A tryptophan on a loop, beside a strand carrying arginine, proline and valine, marks the binding site on this DUF2255 domain-containing protein from Nitrososphaerota. The binder is a 65-residue miniprotein. All structures here are computed, as is every rise or fall in binding, and none has been checked by experiment.

Target sequence: MLESKHYAALDRSSEIELTVIGRKSGREISRPVWFVREGNILYLLPLQGSETNWYKNMQKNPNLKISGDGQEIITGNGKAITDQMKVKEVIEKFKSKYENSDVKKYYTKFDVCVELDLKQQ

Starting binder: MLLSDKEARKIMRIKMMMNPNGYFTAKDYAQLDSPKFSPEIKEEFKRRYERSQEEEKKYGKNGLD

The predicted pose of the binder on its target:
């Protein structure tokens, strides 16, 4: 279980840094992402849905790293979620955190999301 | 008319989220050369573009997965 200071830092943050392994190059690739935390679950929503490069990378190598302020918070396996009822619920959580208009403006496809369990196994 | 730093940083961060590997194109950089961005924000965009050029040189476009 993450320490409470890490959960508080996540809750104060608009974005985190996501690192995946490139499916062609094998190198670590990092970019900022939006996220929503509920309990021990971190939700990620790819901007181009299943066409998003980091999502495709995660499908080949599911190990993700989440960092904030240059420090690693957690590594773990991302779980792709394709159940449309669940994806729709996650989209509503993003609209609540990041404004409905911004989510509609910047996201082009809403067919998948990703879960990351913050309790490592 | 200057954007607030908050709005300008949001635009920059969205472009970073959308681009593979944080790669900035010359088109992206040209769009950021605008009087609505403060000099500090423009310098940050320039550093990001230069990093993208260095990564492209090092890994080639085929390494932009």
């Amino acid at each position: 279980m993450l320490e409470s200071k890490h959960y508080a830092a996540l809750d104060r943050s608009s974005e985190i840094e996501l690192t995946v392994i490139g499916r062609k190059s094998g190198r670590e690739i990092s970019r900022p992402v939006w996220f929503v935390r509920e309990g021990n679950i971190l939700y990620l929503l790819p901007l181009q849905g299943s066409e998003t490069n980091w999502y495709k990378n995660m499908q080949k190598n599911p190990n993700l790293k989440i960092s904030g302020d240059g420090q690693e918070i957690i590594t773990g396996n991302g779980k792709a979620i394709t159940d449309q009822m669940k994806v729709k619920e996650v989209i509503e959580k993003f609209k609540s955190k990041y404004e409905n208009s911004d989510v509609k403006k910047y996201y082009t496809k809403f067919d998948v999301c990703v879960e990351l369990d913050l309790k490592q196994q | 008319m200057l954007l607030s730093d908050k709005e300008a940083r949001k635009i920059m961060r969205i472009k970073m989220m959308m681009n593979p590997n944080g790669y900035f194109t010359a088109k992206d950089y040209a769009q950021l050369d605008s009087p609505k961005f403060s000099p500090e924000i423009k310098e940050e965009f320039k550093r990001r573009y230069e990093r993208s050029q260095e990564e492209e040189k090092k890994y080639g476009k085929n390494g932009l997965d």

The binder's first helix lies against that tryptophan, target W34, and the neighboring strand, while its last residue, D65, meets the target's G22–S25 turn. Each mutant is compared with the parent sequence, the best design up to that point.

## I14L

Binder I14, in the first helix, rests against the target's W34 and Y106. The swap I14L is predicted to diminish binding, and the model cannot place the mutant with confidence. Leucine is the same size but branches farther from the backbone, so shape probably matters beside these rings.

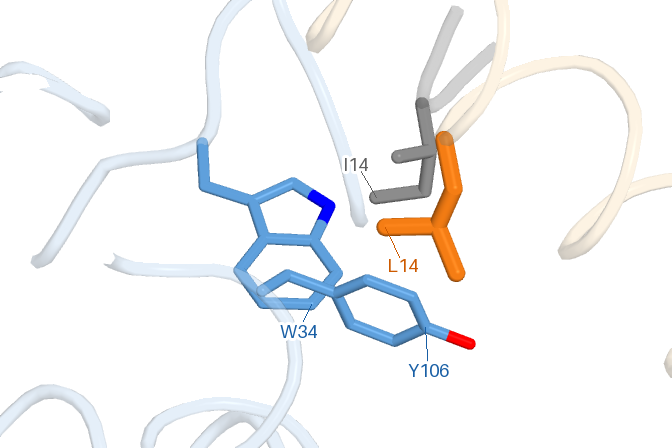
Close-up of I14L with target W34 and Y106, showing the old side chain in gray, the new one in orange and target residues in blue. The close-ups each come from a single predicted structure, whose polar contacts are dashed; the text goes by what most predictions agree on, which may be fewer bonds.

## N19A

In the loop after that helix, binder N19 forms a backbone hydrogen bond with target R31. N19A leaves predicted binding about level, so the parent sequence stands. Alanine keeps the bond, which evidently does not need the asparagine side chain.

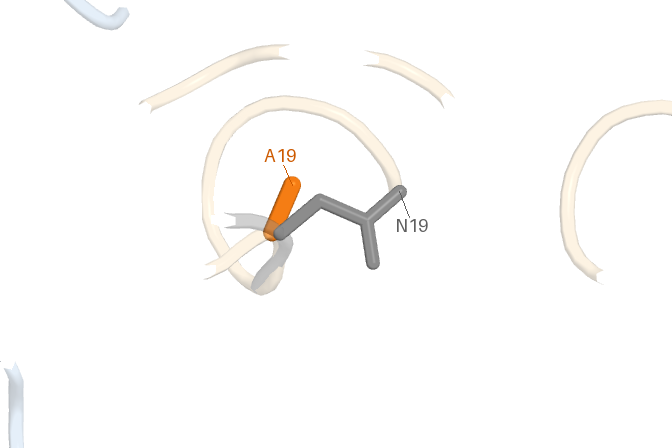
Close-up of N19A, with no target residue near enough to draw.

## N21E

N21E changes a binder loop residue that leans on target I29. By the model, this mutant is less likely to bind, and its position on the target is uncertain. A longer, charged side chain may sit poorly against isoleucine.

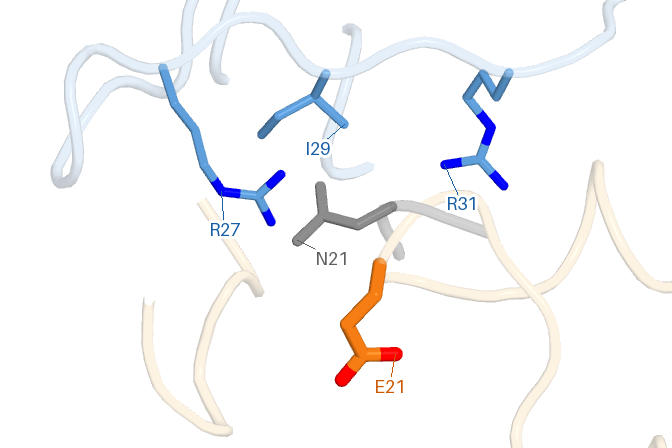
Close-up of N21E with target R27, I29 and R31.

## N19S

N19S puts serine at the binder position whose backbone bonds to target R31. It is predicted to boost binding, and the mutant becomes the parent sequence.

The bond remains, and neighboring binder P20 gains backbone hydrogen bonds to target R31 and N53, although binder R13 loses touch with target P32. Since alanine gives no benefit, smallness alone is not the explanation. Serine's hydroxyl may help shape the loop.

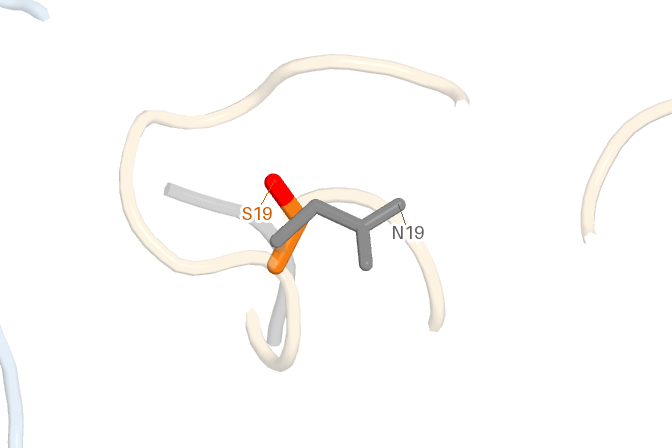
Close-up of N19S, with no target residue within drawing range.

## I14F + N21S

In I14F + N21S, one swap falls beside target W34 and Y106. The other replaces an asparagine that touches target I29 and now also hydrogen-bonds to target N53. The pair is predicted to diminish binding. Binder F14 still meets both rings, but S21 makes no lasting contact. Serine may be too short, though either swap could be responsible.

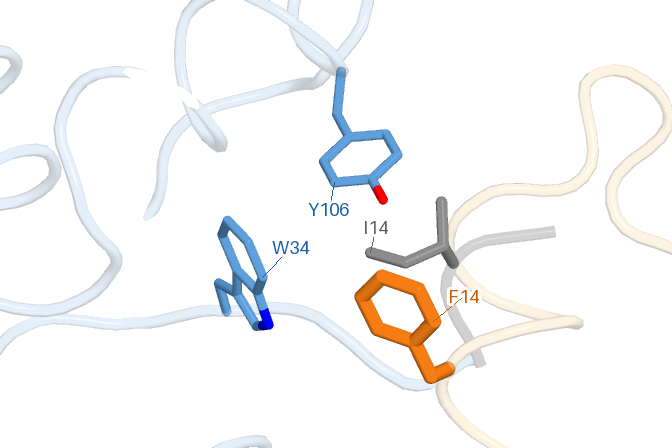
Close-up of I14F with target W34 and Y106.

## M18F

Binder M18, at the end of the first helix, lies against target L47. With M18F, the design is far less likely to bind, by the model, and no reliable arrangement emerges. A rigid ring probably cannot fit where flexible methionine does.

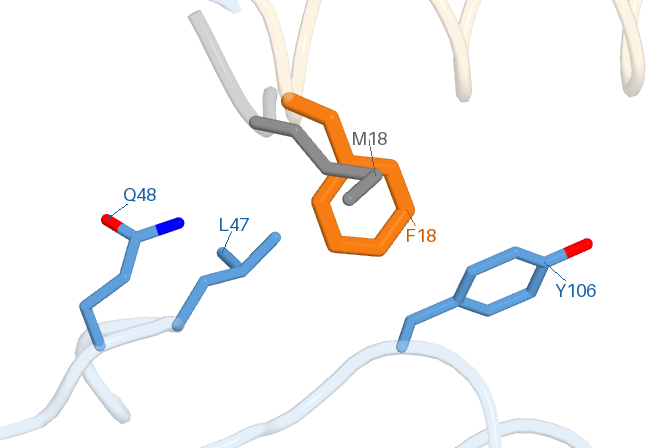
Close-up of M18F with target L47, Q48 and Y106.

## M17P + Y23F

Binder M17 contacts target P32, W34 and L47 and forms a backbone hydrogen bond with target R31, while binder Y23 hydrogen-bonds to target R27. M17P + Y23F is predicted to diminish binding sharply, leaving no trustworthy complex. Proline is the likelier cause, since it removes a long hydrophobic side chain and disrupts helices, but neither swap is tested alone.

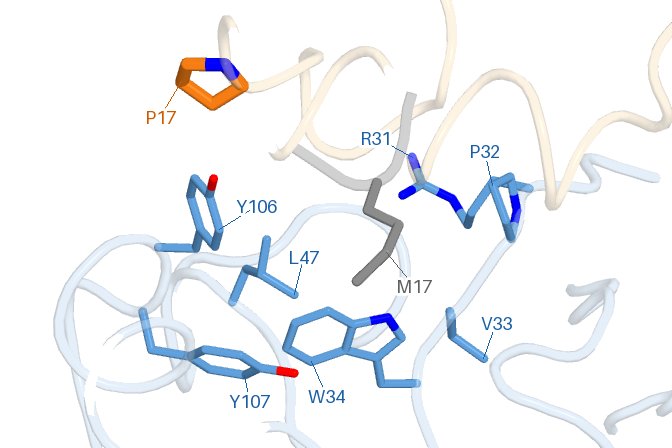
Close-up of M17P, laid onto the earlier design's pose, with target residues including R31, P32, W34 and L47.

## G22Y + D65S

Binder G22 only grazes target R31. Binder D65 hydrogen-bonds to the backbone of the target's turn and to its S25, N53 and N57. The model finds G22Y + D65S much less likely to bind and cannot settle on a placement. Tyrosine may crowd the loop, and serine lacks aspartate's charge, but their effects cannot be separated here.

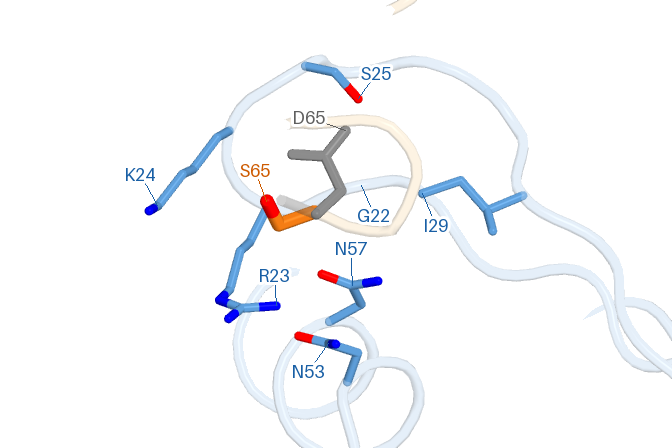
Close-up of D65S with target G22–S25, I29, N53 and N57.

## Y23V

Y23V removes the binder tyrosine that hydrogen-bonds to target R27. Predicted binding is essentially unchanged, and the parent sequence stays. Valine makes no regular contact with the target, which suggests that the bond is dispensable.

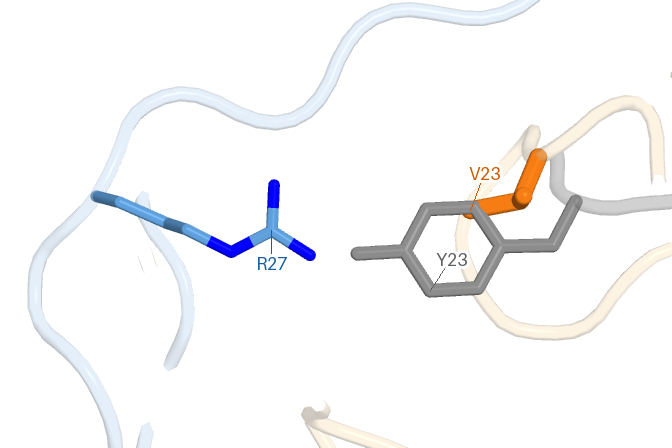
Close-up of Y23V with target R27.

## G22D + G63N

G22D + G63N replaces two binder loop glycines, the first brushing target R31 and the second holding no persistent contact. A large drop in binding is predicted, with no dependable structure for the complex. Glycine allows bends that other residues resist, and either loop may need that freedom.

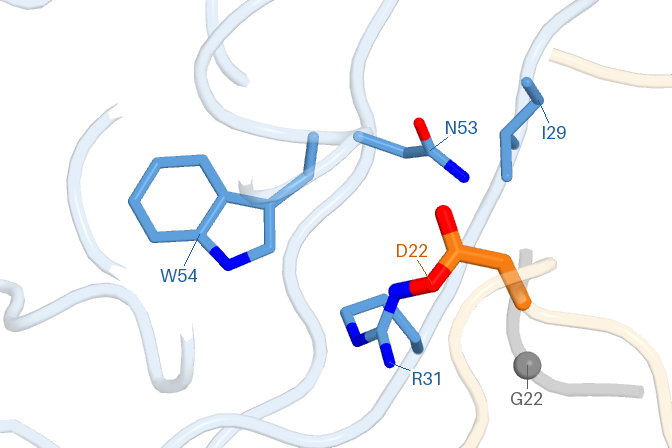
Close-up of G22D with target I29, R31, N53 and W54.

## G63I

G63I alters only the glycine near the binder's tail, which stays largely clear of the target. This mutant is less likely to bind, by the model. Binder I63 gains a backbone hydrogen bond to target R27, but binder P20 and N21 lose their bonds to target N53. A stiffer tail may disturb the fit elsewhere.

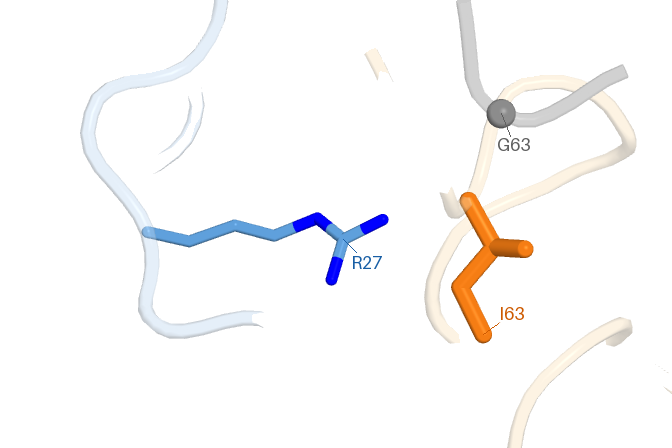
Close-up of G63I with target R27.

## K10F

Binder K10, in the first helix, forms a salt bridge with target D102. K10F is predicted to diminish binding. The new ring meets target W34 and the binder shifts, gaining salt bridges elsewhere but losing the backbone bonds from its S19 and P20 to target R31. The added hydrophobic contact seems to pull it out of register.

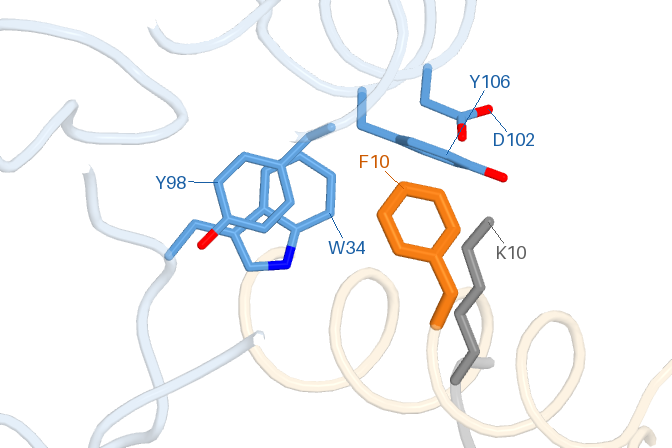
Close-up of K10F with target W34, Y98, D102 and Y106.

## R13A + D65Y

R13A + D65Y removes the binder's salt bridge to target E15 and its aspartate at the target's turn. The model sees little change in binding, and the parent sequence is retained. Binder A13 touches target E15 and P32, while Y65 lies against target R23 and K24 and bonds to S25 through the backbone. These contacts may compensate, or one swap may offset the other.

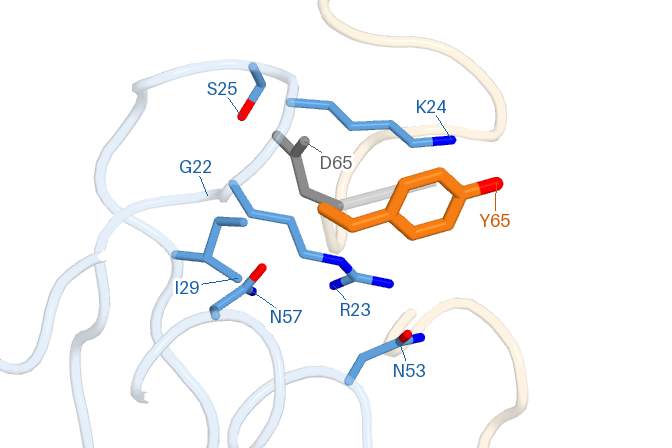
Close-up of D65Y with target G22–S25, I29, N53 and N57.

## D65Q

D65Q, on its own, replaces the binder aspartate bonded to the target's turn with a longer, neutral side chain. Binding is predicted to diminish. Glutamine still reaches the turn, mainly through its backbone, but binder N21 loses target I29 and N53. Aspartate's short carboxylate probably suits the turn's backbone NH groups better, although the tyrosine mutant suggests it is not indispensable.

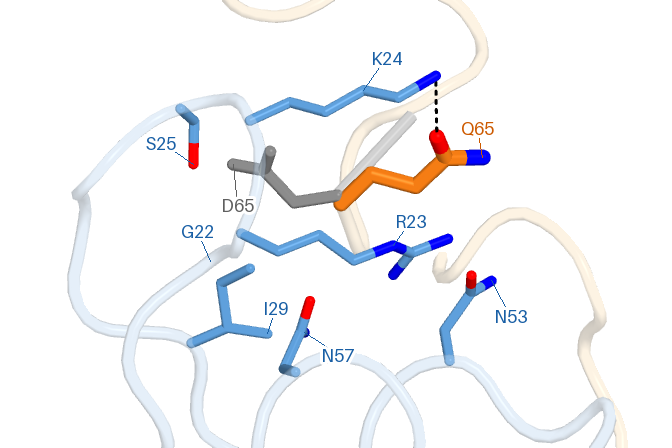
Close-up of D65Q with target G22–S25, I29, N53 and N57.

## N21F

N21F puts a ring in place of the binder asparagine that touches target I29 and bonds to target N53. By the model, the result is less likely to bind. Phenylalanine only skims target I29 and R31 and cannot replace the hydrogen bond. Taken with the glutamate and serine mutants, this suggests a fairly specific fit for asparagine.

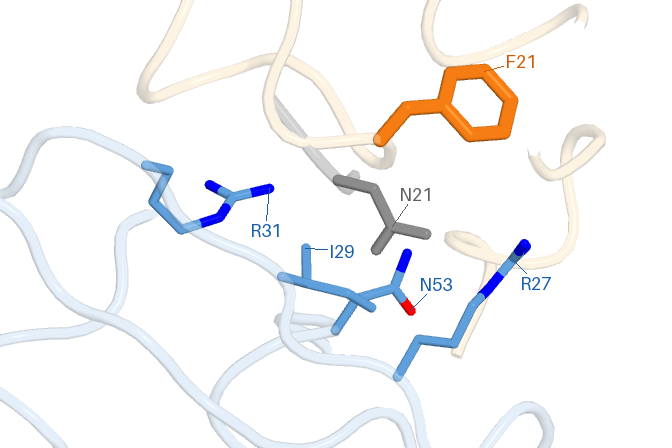
Close-up of N21F with target R27, I29, R31 and N53.

## P20Y

The backbone of binder P20 hydrogen-bonds to target R31 and N53. Swapping it, in P20Y, is predicted to diminish binding. Tyrosine rests against target N53, but both bonds disappear. Proline's rigidity probably helps hold the loop in shape.

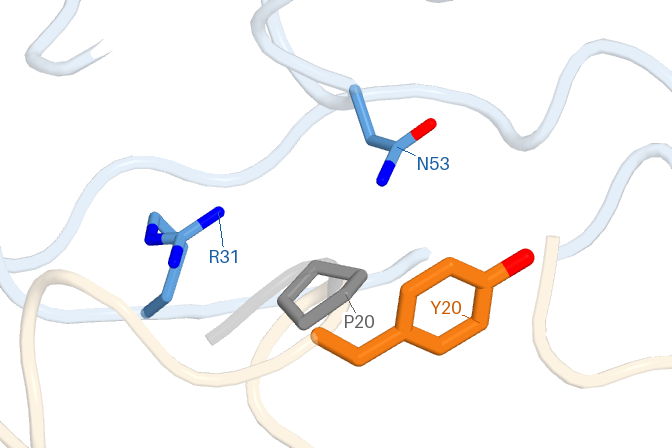
Close-up of P20Y with target R31 and N53.

## M16F + D65S

M16F + D65S changes the binder methionine lying against target P32 and the aspartate at the turn. The model rates this mutant less likely to bind. Binder F16 keeps target P32 and gains a backbone bond to R31, while S65 bonds to the turn only through its backbone. Binder S19 and P20 lose their bonds to target R31, a rearrangement that could stem from either swap.

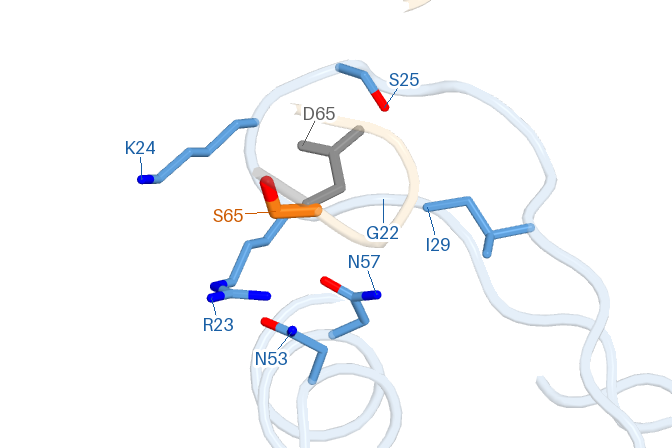
Close-up of D65S with target G22–S25, I29, N53 and N57.

## K27E + D28L

Binder K27 and D28 sit in the second helix, and neither engages the target. K27E + D28L is predicted to boost binding greatly, and it becomes the parent sequence.

The new residues also stay off the target. Elsewhere, binder R13, M18 and Y59 gain contact with target P32, Y106 and S25, respectively, while K10's salt bridge and P20's backbone bonds disappear. The pair may stabilize or adjust the binder's fold, but the contacts do not establish this, and neither swap can be credited alone.

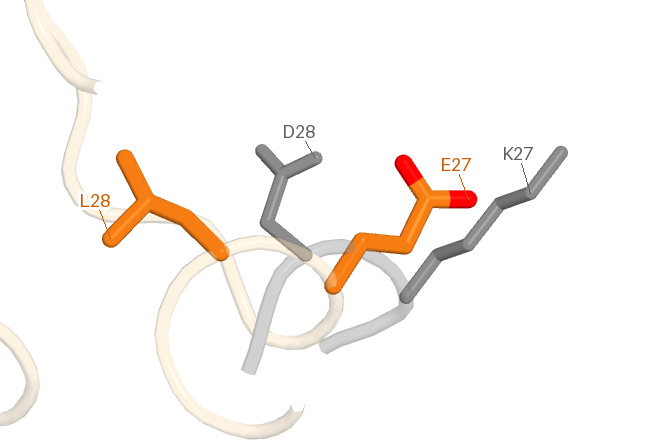
Close-up of K27E + D28L, with no target residue near enough to draw.

## Y23Q

In this parent sequence, binder Y23 no longer holds on to the target. With Y23Q, the design is more likely to bind, by the model, and the swap is kept. Glutamine makes no lasting contact either, so the interface does not explain the gain.

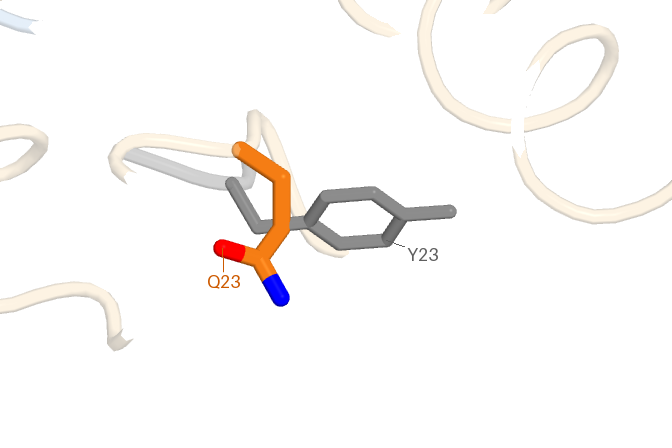
Close-up of Y23Q, with no target residue within drawing range.

## What the target wants

The best design carries N19S + Y23Q + K27E + D28L. Its interface is modelled with confidence, and it is predicted to bind far better than the starting binder.

Final binder: MLLSDKEARKIMRIKMMMSPNGQFTAELYAQLDSPKFSPEIKEEFKRRYERSQEEEKKYGKNGLD

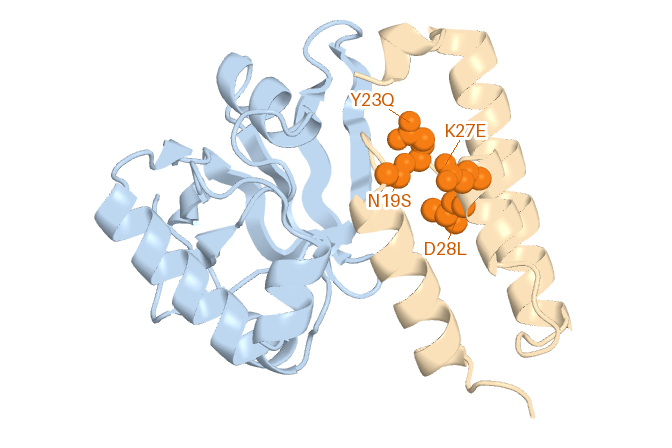
The final complex, with the target in pale blue, the binder in pale orange and side chains that differ from the start as orange spheres.

The predictions favor a hydrophobic first helix with closely fitted side chains. Binder M17 spans target P32, V33, W34 and L47, M16 covers P32, and I14 and M18 meet Y106. In the following loop, they favor serine at 19, proline at 20 and asparagine at 21, beside target R31 and I29. At the tail, aspartate at 65 is the best-supported choice for the target's turn.

Binder R13 and E55 add salt bridges to target E15 and R27, and Y59 rests on target S25 and R27, though none is tested alone. Away from the target, the predictions favor glutamine at binder position 23 and glutamate and leucine together at 27 and 28.

They disfavor leucine at binder position 14, aromatic rings at 10, 18, 20 and 21, and isoleucine at 63. Proline at 17 and replacements for G22 also look risky, though that evidence comes only from paired swaps.